The target is a carboxypeptidase regulatory-like domain-containing protein from Cytophagia: MKRLLMIVLLAGAAMAMPNEAEAQIFSTKLRLTVLDELGNIVKGAEVALYKTEADYAREENPVQEPMLTDQKGRVTFKKLTPMSYWVVVRKGDKDNAGGGEIVSKLEEGKLNKANVVISDGL

The starting binder is a nanobody, numbered sequentially along its chain: EVQLVESGGGLVQPGGSLTLSCAASGFTISGYDMAWYRQAPGKKRELVAFIDDKGNTIYMDSVKGRFTISRDNAKNSVYLQMNSLRAEDTAVYYCAAAPAWIAEWSWGQGTLVTVSS

Predicted complex (target, then binder):
Amino acid sequence: MKRLLMIVLLAGAAMAMPNEAEAQIFSTKLRLTVLDELGNIVKGAEVALYKTEADYAREENPVQEPMLTDQKGRVTFKKLTPMSYWVVVRKGDKDNAGGGEIVSKLEEGKLNKANVVISDGL
Amino acid sequence: EVQLVESGGGLVQPGGSLTLSCAASGFTISGYDMAWYRQAPGKKRELVAFIDDKGNTIYMDSVKGRFTISRDNAKNSVYLQMNSLRAEDTAVYYCAAAPAWIAEWSWGQGTLVTVSS
């Protein structure tokens, strides 16, 4: 008799909606792979994310500390809000300007993956 | 499969107006972010205007107040209304499309805009 009530109460515990939203935010990730125009991965490229046009235009207040791409040309930003981000990637004289500066809204609670191509633009 | 075809470019005097059109085929734009880029001779291609799949817009400072991006999902098309044109706006204008959260853009062939006296 009382065990049936406990089972119903355990099923009701899944209705803690605020924790689900916060868990989704904390588990939302973006992995960027940086490539050159020839398709080669780029190690040591600096990658920054911005959440507003103003911050992107001034290159101020990145959402997290900028990161350098690893030996596979990758960075992973964790605990992101599931929104669109402006992306700045630089290595030497190459950057991503004019080649795709906006990553559109991330899927909540997932590892989102995108490629970014850098070039000298000429 | 994905194709973007720009039109509406041409020669215009300073202070004039042009409307650029971008017709998409091989996909529907309703789930896509769309943008206009431009490239002047000897310069890097630069973002001009962006419109997301919900219709939110972003403009670069050089064109704010003069250019308007819009989308018509029923016609599978994107537009750039360019007013108060200046010599500095002379460039090849490209339509670009990307699925949401994918940073790999598809590009059109471009349409030339020349602003000259």

Every structure here is a computed model of target and binder, and every binding outcome is a prediction rather than a measurement.

In the starting binder, D53 in CDR2 has no steady contact, while in CDR3, A100 grazes target S104 and W105 rests on target G100. Is the D53Y/A100P/W105P candidate predicted to bind more tightly or more loosely?

Far more loosely, so the start remains the incumbent. The candidate cannot be placed reliably on the target. Two prolines may distort CDR3, but the three changes cannot be judged separately.

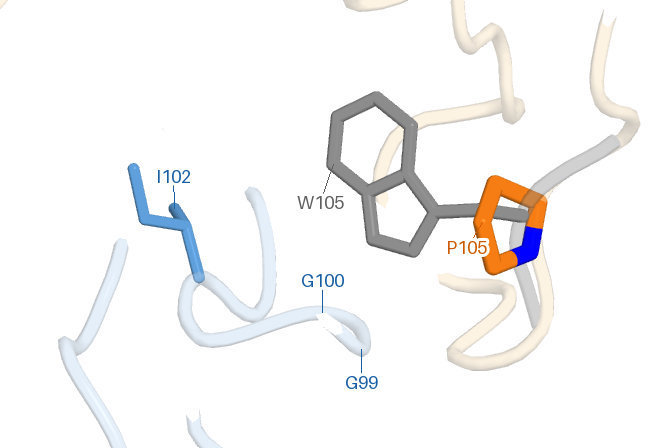
Binder W105P is shown with the old side chain in gray, the new one in orange, and target G99, G100 and I102 in blue. Throughout, dashed lines are the polar contacts of just the one model drawn; a bond that most other predictions lack is treated as absent in the text.

Binder D33, in CDR1, hydrogen-bonds to target S104. Will predicted binding weaken after D33T?

No, it stays about the same, and the incumbent is kept. T33 makes no lasting contact, which suggests that the hydrogen bond contributes little in this design.

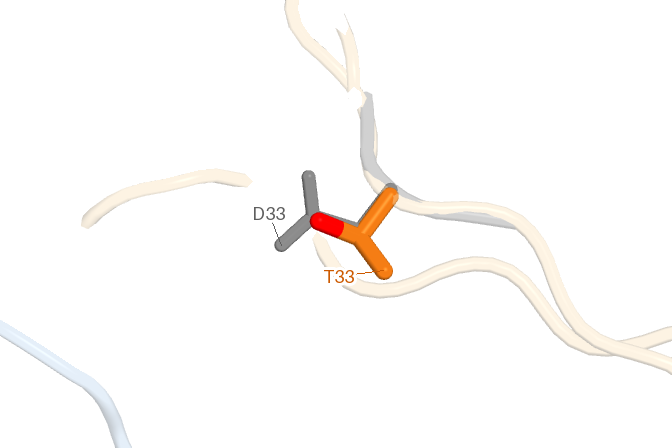
Binder D33T is shown, with no target residue near enough to draw.

Binder D33 bonds to target S104, F50 in CDR2 leans on target I102, and W105 covers target G100. How would you describe the impact of D33Q/F50D/W105E?

Strongly negative, by prediction, and no dependable complex emerges. Replacing two aromatic rings with acids plausibly removes packing and puts charge where it is costly to bury, though no change is tested alone.

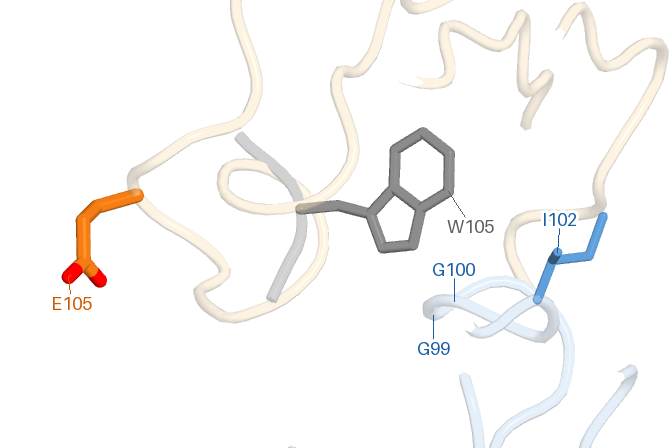
Binder W105E is overlaid on the earlier complex, beside target G99, G100 and I102.

Binder Y59, in CDR2, only brushes E53 in a target helix. Should the Y59A candidate bind more tightly or more loosely than the incumbent?

Neither; it is predicted to bind about as well and is not adopted. The binder shifts on the target, yet A59 still brushes target E53, so the ring appears dispensable.

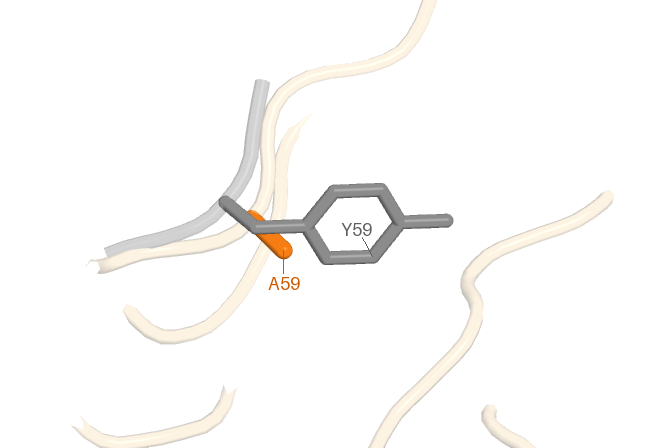
Binder Y59A appears without any target residue in drawing range.

Binder D33 bonds to target S104, A100 lies at the edge of that serine, and W105 meets target G100. Will the target be bound less tightly after D33T/A100D/W105T?

Yes, far less tightly in the prediction, with no trustworthy placement. Since D33T alone is tolerated, suspicion falls on the new charge at 100, the lost ring at 105, or the combination.

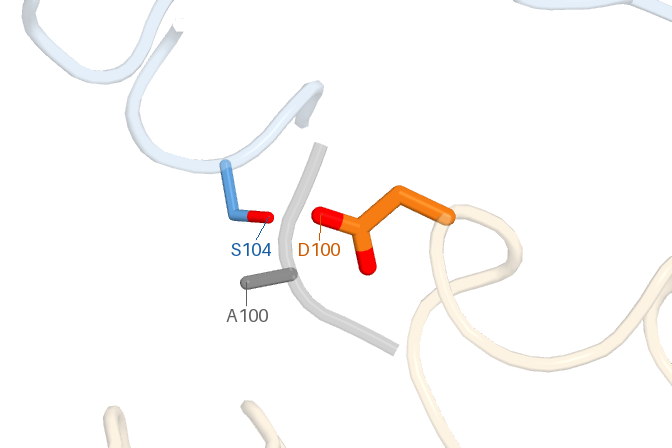
Binder A100D is overlaid on the earlier complex, near target S104.

What impact would you expect from D33L/W105G, which replaces the binder's hydrogen-bond partner for target S104 and its ring over target G100?

Negative, most likely, and the start stays the incumbent. The model settles on no clear arrangement. Every candidate that replaces W105 fares worse, suggesting that its broad ring suits the exposed backbone of this glycine-rich loop, although other changes always accompany its loss.

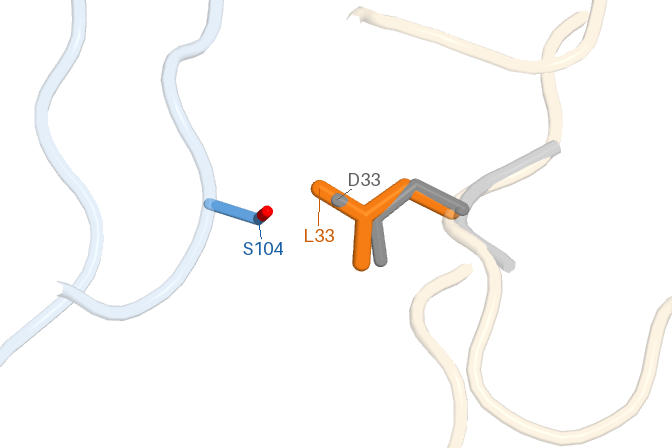
Binder D33L is overlaid on the earlier complex, next to target S104.

Binder A103, in CDR3, makes only glancing contact with target G99, V103, A114, N115 and V116. Does A103L tighten or loosen predicted binding?

It tightens it greatly, and this candidate becomes the incumbent. L103 nestles against target G100, I102, V103 and V116, and its backbone hydrogen-bonds to those of target N115 and V117. Leucine probably fills a hydrophobic hollow between loop and strand, holding CDR3 where it can pair with the strand.

Elsewhere, the binder's CDR2 gains a hold: D52 packs against target S104 and bonds to the backbone of target K105, while N56 rests on that lysine. Framework residues Y37 and R45 release target G98, and K44 loses its salt bridge to target D95.

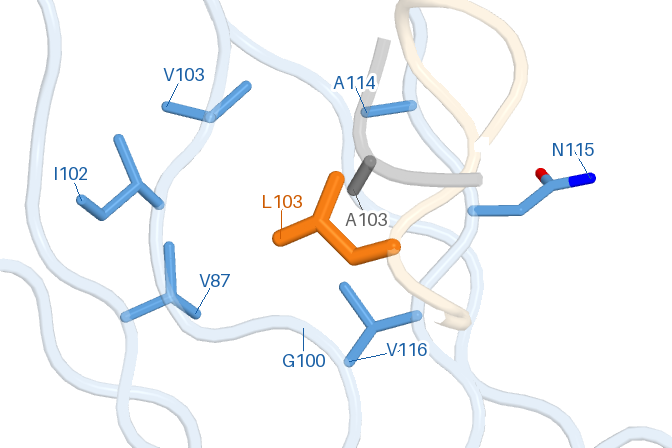
Binder A103L is shown among target V87, G100, I102, V103, A114, N115 and V116.

Binder L103 now touches target G100, I102, V103 and V116 and pairs with the target strand. Will the modeled hold be looser after L103T?

Yes, it is looser, so leucine stays. T103 keeps target G100 and V116 and bonds to the backbone of N115, but loses I102, V103 and the bond to V117. The CDR2 hold on target S104 and K105 disappears as the framework returns to target G98. Threonine is probably too short and polar to fill the hollow.

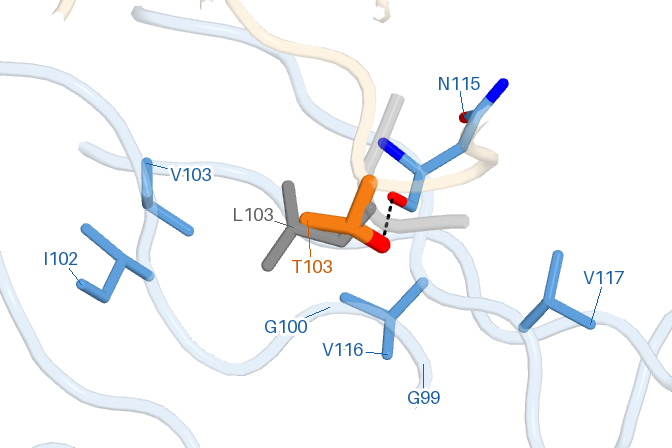
Binder L103T is shown with target G99, G100, I102, V103 and N115 through V117.

Binder A100 only skims target S104. How would you describe the effect of A100Y on binding?

The predicted effect is strongly negative. Y100 makes no more contact than alanine does, while binder D52 and N56 let go of target S104 and K105. The bulky ring may keep CDR2 from seating against that loop.

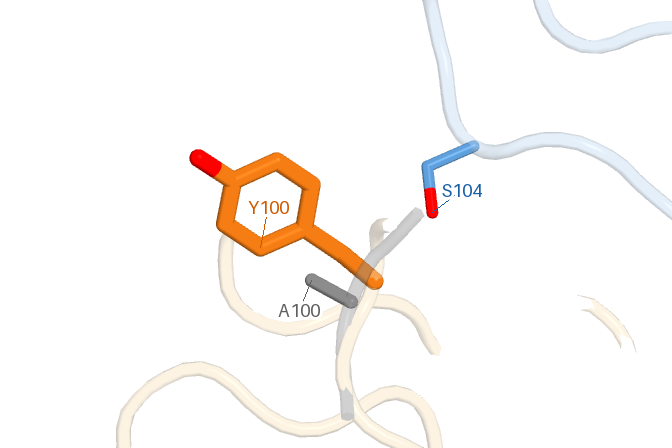
Binder A100Y is shown beside target S104.

Binder D33 still hydrogen-bonds to target S104. Would the D33E candidate bind more tightly or more loosely than the incumbent?

Far more loosely, according to the prediction. E33 keeps the bond, but the D52 and N56 contacts vanish, and binder Y37 settles against target G98 through G100. Since threonine is tolerated here in the starting design, the likely trouble is glutamate's extra length, which may push the target loop away from CDR2.

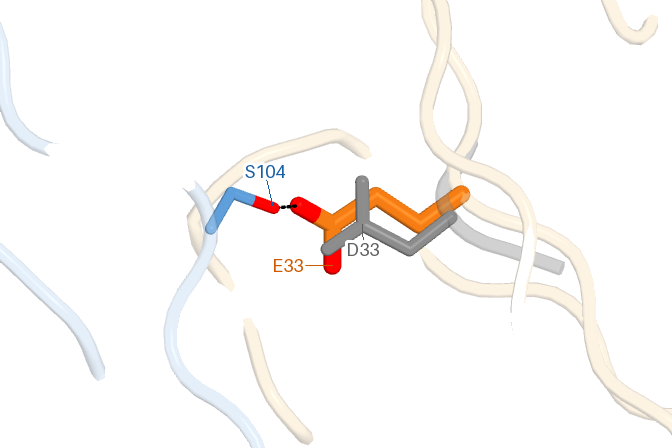
Binder D33E is shown next to target S104.

Binder D52 sits against target S104 and bonds to the K105 backbone, while binder I102 in CDR3 lightly touches target N115. Will binding be weaker after D52N/I102L?

Yes, it is computed to be much weaker. N52 merely grazes target S104, and L102 has no stable partner. Binder N56 loses target K105, and W101 loses target V103 and A114, although some framework contacts return. Asparagine may accept the backbone hydrogen bond less well than aspartate, but I102L could share the blame.

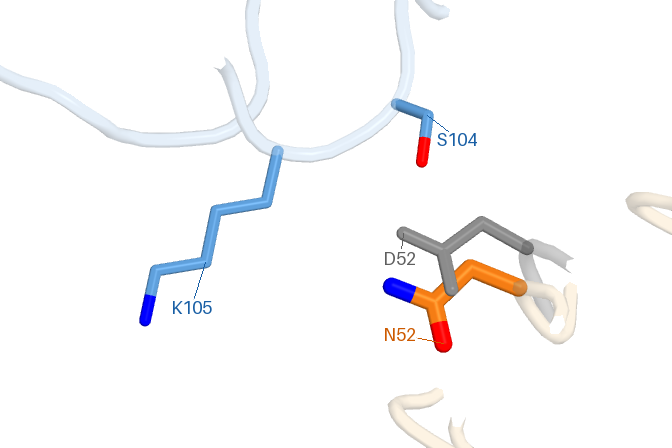
Binder D52N is shown with target S104 and K105.

What is the impact of D52W, a lone change to the binder aspartate that engages target S104 and K105?

Severely negative, most likely, and the incumbent stands. With no reliable complex, there are no new contacts to inspect. Tryptophan presumably crowds a site suited to a short hydrogen-bond acceptor.

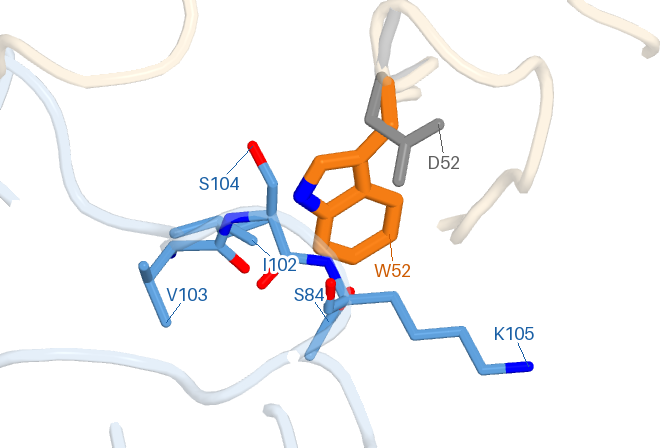
Binder D52W is overlaid on the earlier complex, among target S84 and I102 through K105.

Binder I102 has just a faint contact with target N115. Is the I102T candidate expected to bind more tightly or more loosely?

More loosely, the prediction says. T102 brushes target V103, K113 and A114, and the CDR2 hold again gives way to framework contacts around target G98. So faint an original contact hardly explains the result, but a larger nonpolar side chain may help position CDR3.

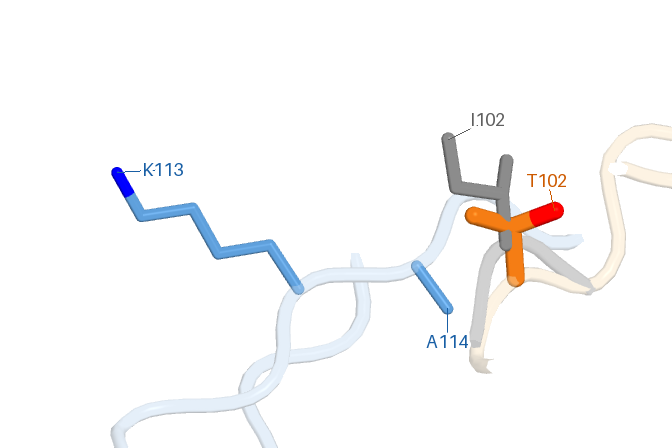
Binder I102T is shown near target K113 and A114.

Binder I58, in CDR2, lies against target W86 and I102, while the binder's own I102 scarcely reaches target N115. Will the target be bound less tightly after I58V/I102M?

No, more tightly by prediction, and both changes join A103L in the incumbent. V58 keeps the same partners, and M102 now packs against target N115. Methionine's flexible reach is a plausible reason, though neither change is tested alone.

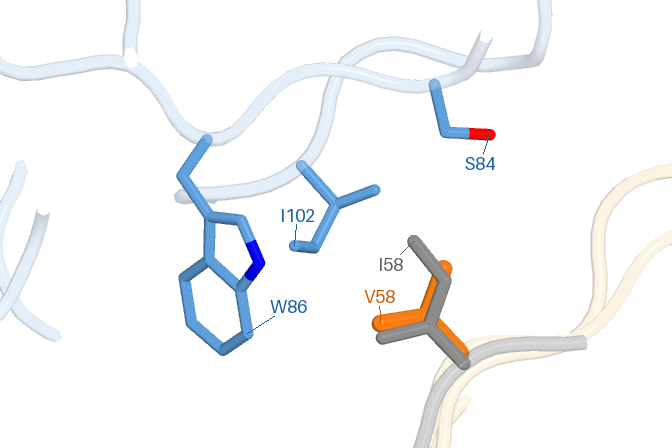
Binder I58V is shown with target S84, W86 and I102.

Binder D52 rests on target S104, M102 lies on target N115, and L103 fills the hollow while pairing with the strand. How would you describe the impact of D52E/M102L/L103G?

Strongly negative in the prediction, so none is kept. The binder shifts, with G103 just grazing target N115 and L102 grazing target K113. E52 retains target S104 and bonds to target S84, but binder N56 and W101 lose packing. Emptying the hollow is a likely cause, consistent with alanine and threonine at 103, though the other changes may contribute.

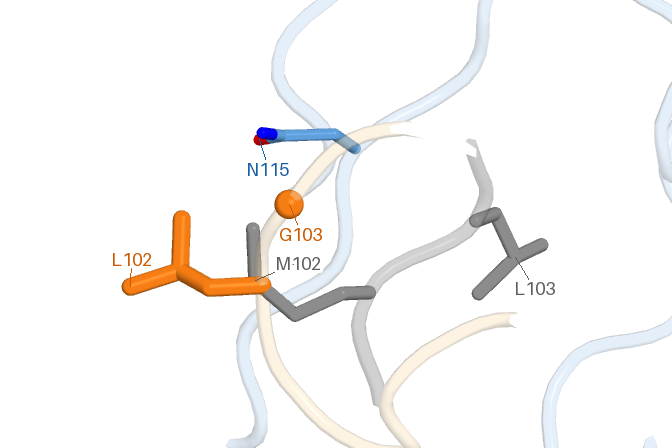
Binder L103G and M102L are shown beside target N115.

Binder T28 in CDR1 and Y59 in CDR2 have no steady contact in the incumbent, and E104 in CDR3 leans on target V117. Does T28S/Y59F/E104A make predicted binding tighter or looser?

Tighter, and all three are carried forward. S28 and F59 remain without steady partners, A104 still meets target V117, and binder L103 loses its packing against target V103. These contacts do not explain the gain. Removing a charge beside a nonpolar valine may help, but no single change can be credited.

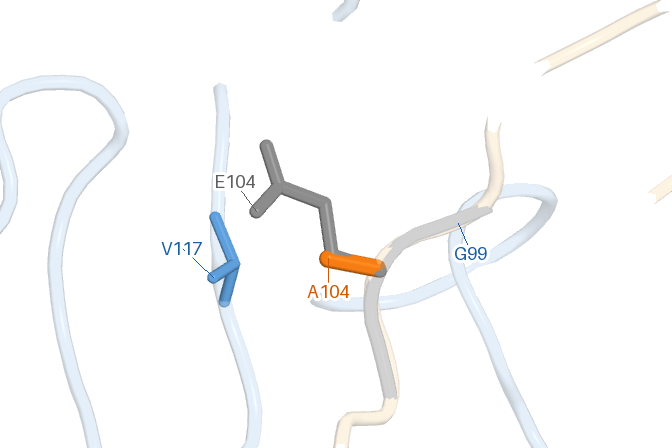
Binder E104A is shown with target G99 and V117.

The best design overall carries T28S/I58V/Y59F/I102M/A103L/E104A and is predicted, with a confidently modeled interface, to bind far better than the start: EVQLVESGGGLVQPGGSLTLSCAASGFSISGYDMAWYRQAPGKKRELVAFIDDKGNTVFMDSVKGRFTISRDNAKNSVYLQMNSLRAEDTAVYYCAAAPAWMLAWSWGQGTLVTVSS

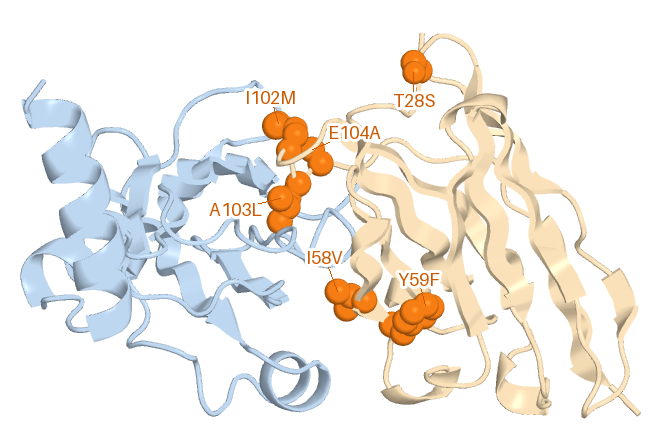
The whole final complex is shown with the target in pale blue, the binder in pale orange, and side chains that differ from the start as orange spheres.

The predictions favor a binder whose CDR3 pairs, backbone to backbone, with the target strand at N115 and V117. The clearest preference is leucine at binder position 103, reaching target G100 and V116. Around it, the best design is nonpolar: W101 spans target V103, S104, L106, N112 and A114, M102 lies on target N115, A104 meets target V117, and W105 covers target G99 and G100.

The models also favor short polar side chains against target S104 and K105, supplied by binder D33, D52 and N56. Hydrophobic L47, F50 and V58 on the binder cover the patch formed by target W86 and I102. Binder Y37 bonds to target E101 and K54 forms a salt bridge with target E107, though neither position is varied.

The predictions argue against small or polar residues at binder position 103, threonine at 102, bulky rings at 52 or 100, and a longer acid at 33. Replacing W105 also looks risky, on the evidence of combined changes only. Overall, they favor keeping CDR2 seated on target S104 and K105 over gaining framework contacts near target G98.